Interviewer: The target is a putative UPF0189 family protein from Octadecabacter arcticus: MITAKLGDITKIPAQAIVNSANPSLLAGGGVCGAIHRAAGPQLELSCRAIDCIKPGKAVMTNAFELPAEYVIHAVGPRYMDGNRGEADVLAQTYRSICQLVEEHRITSISIPSIETGIYRFPLDLAAEIAIVTLRKFVPESLNATFICFDDATLAAYAERLK

The starting nanobody, numbered sequentially along its chain, is: QVQLVETGGGLVQAGGSLRLSCATSGFTLSEYSMGWYRQAPGKERELVASIRRSGSTVYADSVKGRFTISRDNAKNTISLEMNSLKPDDTAVYYCNIFDYDTLRYANWGQGTQVTVSS

The predicted pose of the binder on its target:
Amino acid sequence: MITAKLGDITKIPAQAIVNSANPSLLAGGGVCGAIHRAAGPQLELSCRAIDCIKPGKAVMTNAFELPAEYVIHAVGPRYMDGNRGEADVLAQTYRSICQLVEEHRITSISIPSIETGIYRFPLDLAAEIAIVTLRKFVPESLNATFICFDDATLAAYAERLK
Amino acid sequence: QVQLVETGGGLVQAGGSLRLSCATSGFTLSEYSMGWYRQAPGKERELVASIRRSGSTVYADSVKGRFTISRDNAKNTISLEMNSLKPDDTAVYYCNIFDYDTLRYANWGQGTQVTVSS
């Protein structure tokens, strides 16, 4: 079941929390920074040990002090003009999340709006790609919740879940 | 599937030293990130030290200056030299590698017990 709600992703329990990560996997701004601060310093240490991964990919770590078992670090595209394959890379990012969920038999995930903050991916397009991709690849047993930090983000995801 | 075998654990007094070894097989170590992890009872498994593909190292703050990770590509081994051991270092120690083709860790082994007594 796929749902959306307003909230702070670092406070809401789930088996896994998705981090909107950059390719270096290190703490950034926005939701990425909040996740690293809430998890404590061992999250960033684990990410430094992995080094870099490419856009469209995801890796899983322990969640440490977050209210979860795992963090799924998902690296989306930097949005430029929409004509450089950004939509396809974002769809692949969500598919990479789904692959980790299936492999680890994860039953609940909290997901931010990937790449719509710092990287400025258009909100309505990002929500469409997220929901279409999850509906295609998510197991029926998964409880997936988009955790939105403001009303505009929530409206975009809620409209597409109807 | 890669097999990882940890050895070198044991009982040691505080202030003592141990050297852990991880035997690996069937691949070139310089193509992976590899590390030592530990898990104390009732706690999450945590990274202790890692050596990246570049050869640069990462250490947890709790072990900096006391522990040294190294690799020997010719012998396919990863080592952790542990000095100035403290009771808080008591845990099961595991090695693992990160495979950049799959973006996954290898299967975890049985580990080796390190017990530091006062």

Designer: All structures and binding outcomes here are computed predictions, not laboratory measurements.

Interviewer: What happens in the first trial, Tyr100Phe in CDR3?

Designer: It scores far below the starting sequence. Tyr100 rests against the target's Ile50 and hydrogen-bonds to its backbone. Phenylalanine still meets Ile50 and also touches Asp51, but has no hydroxyl and loses the bond. A wholly nonpolar ring may be a poor neighbour for these polar groups.

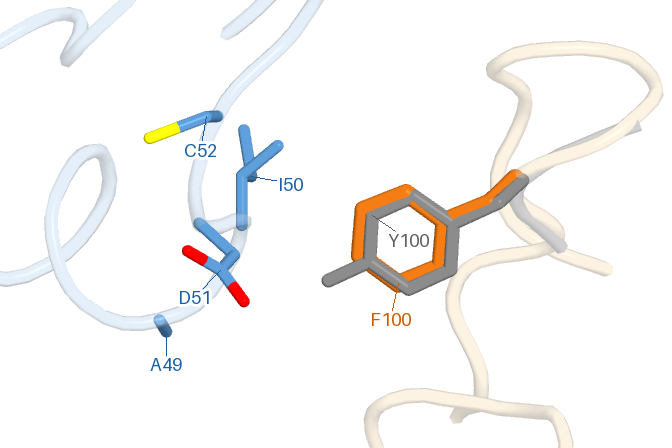
Tyr100Phe beside target Ile50 and Asp51, with the old side chain gray, the new one orange and the target blue. Throughout, dashed lines are the polar contacts of just the one model drawn; a bond that most other predictions lack is treated as absent in the text.

Interviewer: And Ser50Ala, in CDR2?

Designer: That ranks better and becomes the parent sequence. Both side chains sit against the target's Ala49. Serine makes no hydrogen bond to the target there, so a plain methyl group probably suits this small, nonpolar contact better.

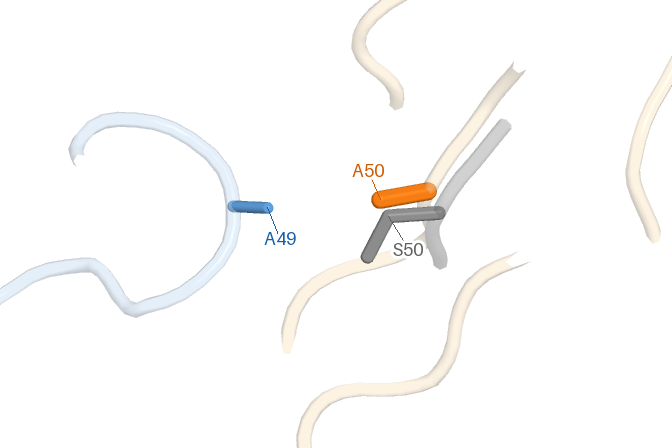
Ser50Ala with target Ala49.

Interviewer: How does Val58Asp, also in CDR2, compare?

Designer: It ranks far worse. Valine lies against Leu45, Arg48 and Ala49 on a target helix. With aspartate, the complex has no reliable predicted arrangement, so its contacts are unknown. Burying a charge on this largely nonpolar patch is a likely problem, even with Arg48 nearby.

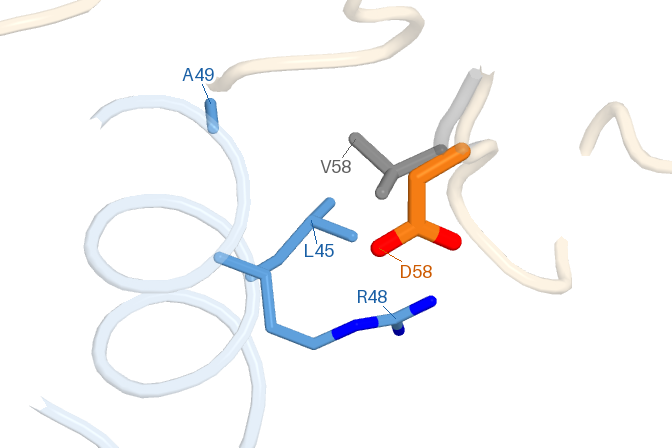
Val58Asp laid onto the earlier pose, with target Leu45, Arg48 and Ala49.

Interviewer: What about Leu103Ile in CDR3?

Designer: The variant scores far below the parent sequence. Leucine lies across Lys57 and Val59 on a target strand, whereas isoleucine only grazes the target's His104. The nanobody shifts, and its Ser33 and Ala50 lose hold of Ala49. Isoleucine branches closer to the backbone, a shape that may fit poorly here.

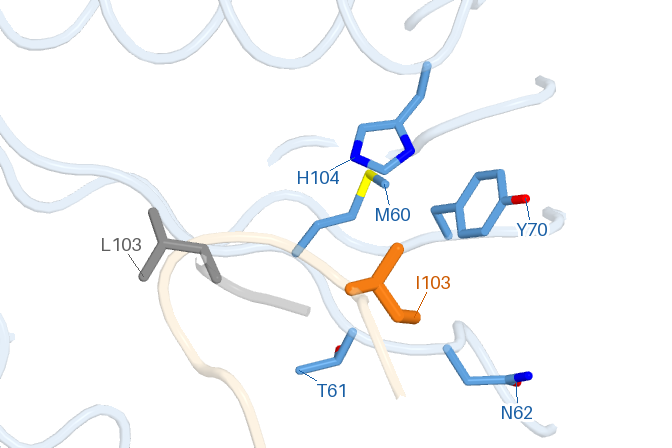
Leu103Ile with the old binder laid onto the new pose, near target Met60, Asn62 and His104.

Interviewer: What does Arg104Asn do, next along the loop?

Designer: It ranks far worse. Arginine leans on the target's Leu100 and forms a salt bridge with its Glu103. Asparagine, shorter and neutral, keeps no stable contact. The nanobody moves and again loses its contacts with Ala49, suggesting that arginine helps set the whole orientation.

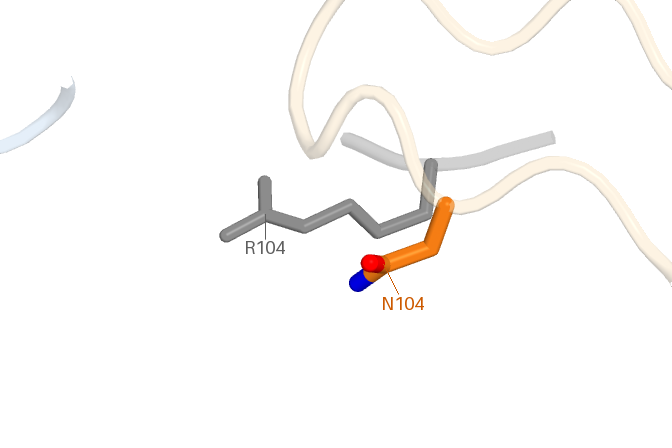
Arg104Asn with the old binder laid onto the new pose and no target residue close enough to draw.

Interviewer: And Tyr100His?

Designer: This one scores above the parent sequence and is carried forward. Histidine keeps the contact with the target's Ile50, although tyrosine's backbone hydrogen bond is absent in this prediction. Losing that bond therefore cannot fully explain the phenylalanine result. My inference is that the position prefers a ring with some polarity.

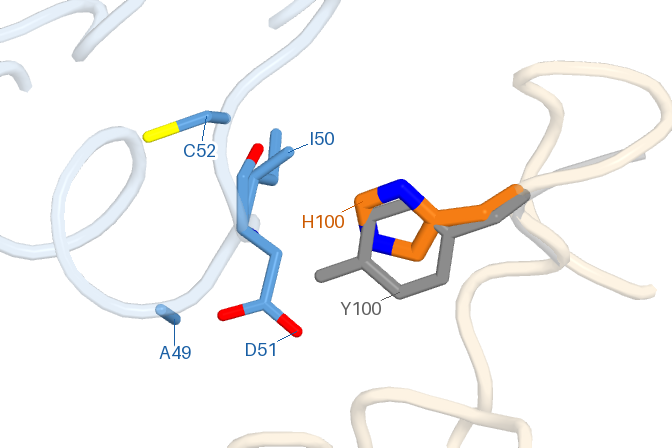
Tyr100His beside target Ala49, Ile50 and Asp51.

Interviewer: Moving to CDR1, how does Ser33Arg fare?

Designer: Far below the parent sequence. Serine hydrogen-bonds to the backbone of the target's Ala49. Arginine trades that for contact with Ile50 and a salt bridge to Asp51. That sounds attractive, but a small residue bonding to the backbone at close range seems to matter more than an added charge pair.

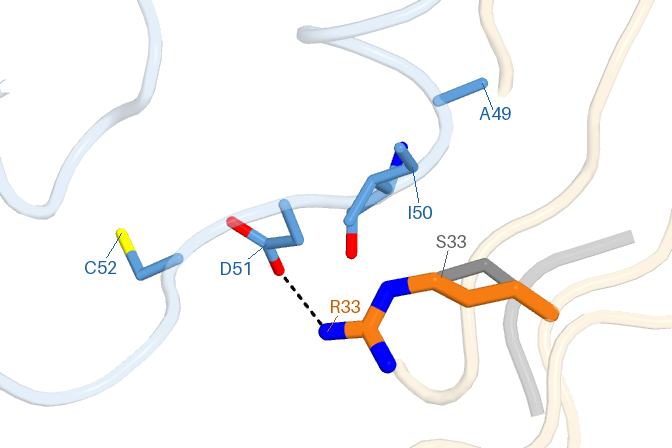
Ser33Arg with target Ala49, Ile50 and Asp51.

Interviewer: What about its neighbour, with Tyr32Asn?

Designer: It ranks better, giving a new parent sequence. Neither side chain holds a steady contact with the target. However, the binder's Ser33 now touches Ile50 and bonds to its backbone, while Arg52 gives up contact with Ala49 and bonds to the backbone of Arg48. The benefit looks indirect, perhaps from the way CDR1 settles.

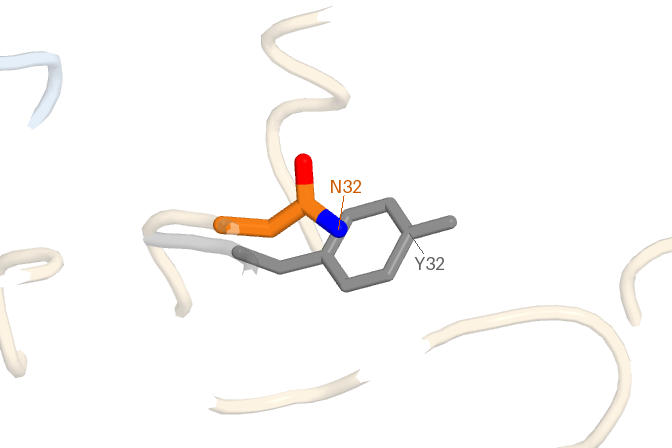
Tyr32Asn, with no target residue close enough to draw.

Interviewer: Back in CDR3, what comes of Leu103Glu?

Designer: It ranks worse. Glutamate still touches the target's Lys57, but forms no salt bridge with it and loses Val59. The bonds from the binder's Ser33 and Arg52 to the backbone of Ala49 and Arg48 also go. Nonpolar coverage of the strand appears more useful than an opposite charge.

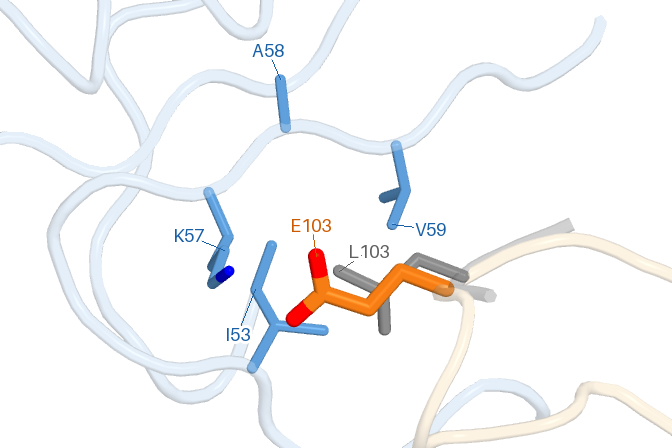
Leu103Glu with target Lys57 and Val59.

Interviewer: And Phe98Leu, in the same loop?

Designer: That scores far below the parent sequence. The phenyl ring spans the target's Ile50 and Val59, while leucine merely brushes Ser46, Ala49 and Ile50. The nanobody shifts, its Ser33 lets go of Ile50, and its Arg52 loses a salt bridge to Asp51. Leucine is probably too small to fill the space.

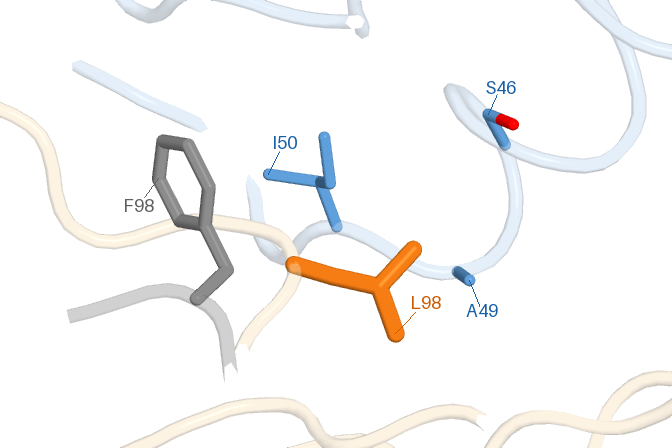
Phe98Leu with the old binder laid onto the new pose, near target Ser46, Ala49 and Ile50.

Interviewer: How about Phe98Tyr?

Designer: Tyrosine ranks worse, though the drop is smaller than with leucine. The ring still meets the target's Ile50 and Val59, but the hydroxyl gains no bond to the target and may be awkward in this greasy spot. Elsewhere, the binder's Ser33 stops leaning on Ile50, and its framework Leu47 gains contact with Ala49 while losing a backbone bond to Gln42.

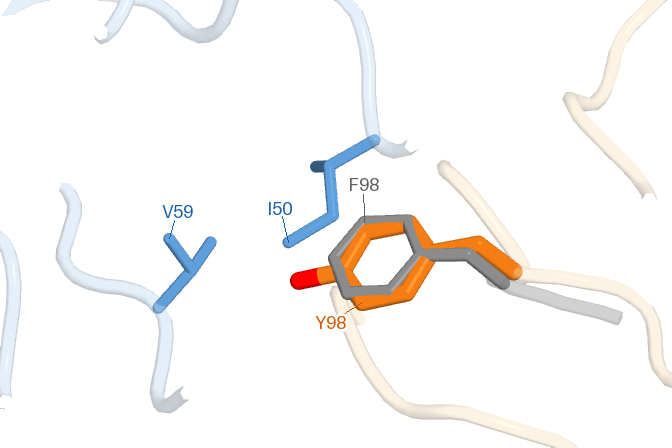
Phe98Tyr with target Ile50 and Val59.

Interviewer: What is the effect of Tyr105Phe in CDR3?

Designer: It scores about level, so the parent sequence stays. Tyrosine only skims the target's Ile50 and Met60. Phenylalanine sits more firmly on Ile50, but the binder's Ser33 stops leaning on that residue and the Leu47 bond to Gln42 goes. These changes may cancel out.

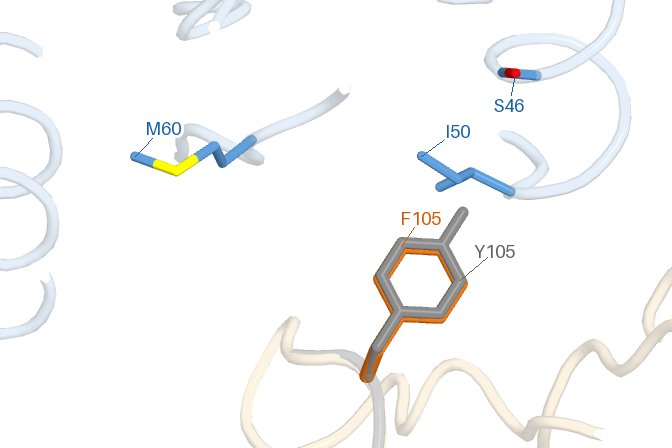
Tyr105Phe with target Ser46, Ile50 and Met60.

Interviewer: And Arg104His?

Designer: The mutation ranks worse. Histidine hydrogen-bonds to the target's Glu103, but loses the salt bridge and the contact with Leu100. Being shorter and mostly uncharged, it seems to do only part of arginine's job.

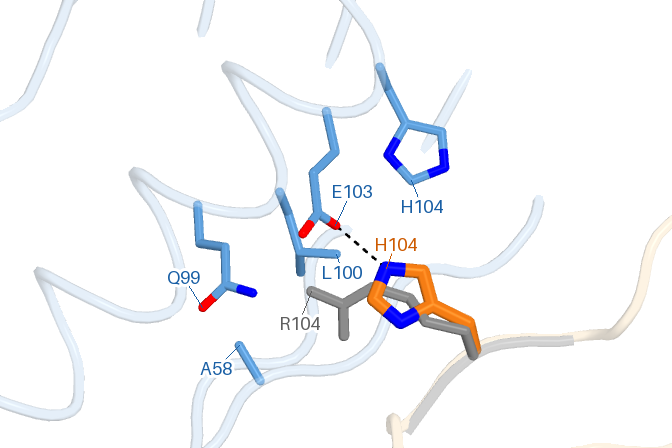
Arg104His with target Leu100 and Glu103.

Interviewer: Where does Leu103Tyr land?

Designer: Roughly even with the parent sequence, and it is not kept. Tyrosine retains the target's Lys57 and Val59, reaches Ile53 and bonds to the backbone of Lys54. Meanwhile, the binder's Ser33 and His100 stop leaning on Ile50, and Leu47 loses its bond to Gln42. The larger ring fits, apparently at a cost elsewhere.

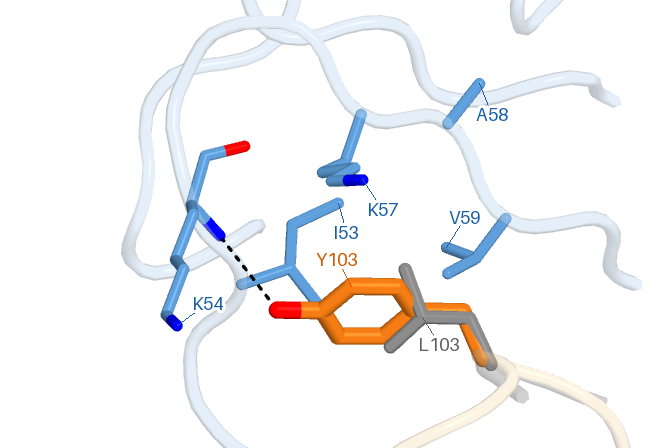
Leu103Tyr with target Ile53, Lys54, Lys57 and Val59.

Interviewer: What happens with Arg104Asp?

Designer: It scores below the parent sequence. Aspartate loses the target's Leu100 and Glu103 and only just reaches its His104. A short acid cannot replace that salt bridge and may be repelled by Glu103. The contacts don't explain why the drop is smaller than with asparagine, which arises in an earlier parent sequence.

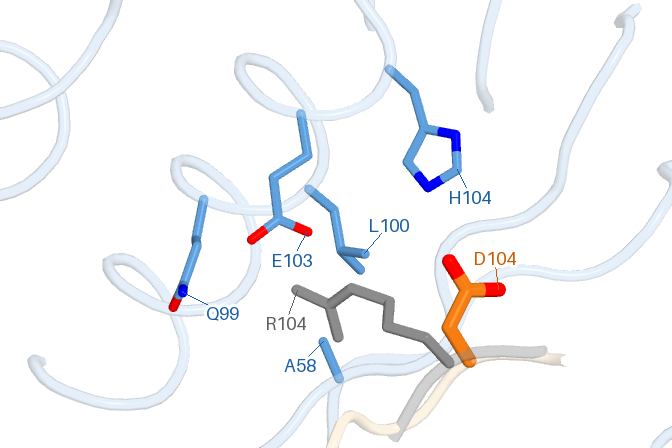
Arg104Asp with target Leu100, Glu103 and His104.

Interviewer: And Tyr59Leu in CDR2?

Designer: Its rank is essentially unchanged, so the parent sequence stands. Either side chain makes only glancing contact with the target's Leu45, which suggests a peripheral position. The binder's Leu47 loses its bond to Gln42, with no evident penalty.

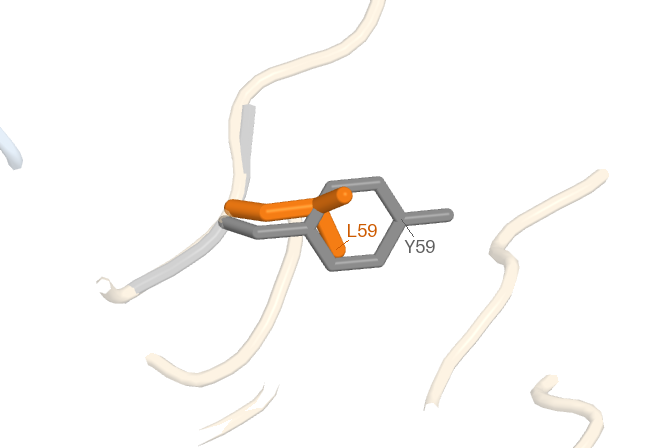
Tyr59Leu, with no target residue close enough to draw.

Interviewer: Which design is best overall?

Designer: The one carrying Tyr32Asn/Ser50Ala/Tyr100His, which ranks far better than the start and has a confidently predicted interface: QVQLVETGGGLVQAGGSLRLSCATSGFTLSENSMGWYRQAPGKERELVAAIRRSGSTVYADSVKGRFTISRDNAKNTISLEMNSLKPDDTAVYYCNIFDHDTLRYANWGQGTQVTVSS

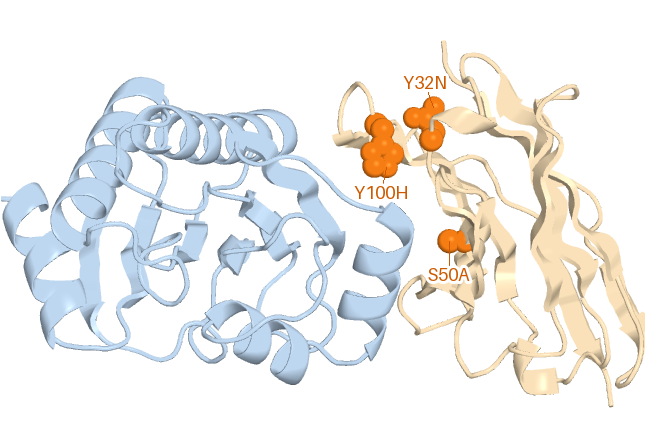
The final complex, with the target pale blue, the binder pale orange and the mutated side chains as orange spheres.

Interviewer: So what does this target want from a binder?

Designer: The predictions favor a close fit around the target's Ala49 and Ile50: small residues at binder positions 33 and 50, serine and alanine respectively, and a polar ring at 100. In the final model, Ser33 and His100 both bond to the backbone there, while the binder's Arg52 and Arg53 pair with Asp51. Asparagine at 32 appears to help indirectly.

They also favor nonpolar packing on either side, with the binder's Val58 against Leu45, Phe98 across Ile50 and Val59, and leucine or tyrosine at 103 over Lys57 and Val59. Position 104 does best with arginine's length and positive charge, reaching the target's Leu100 and Glu103.

The changes they disfavor are acids at binder positions 58 and 103, isoleucine at 103, a long charged residue at 33, phenylalanine at 100, a smaller or more polar residue at 98, and shorter replacements for Arg104.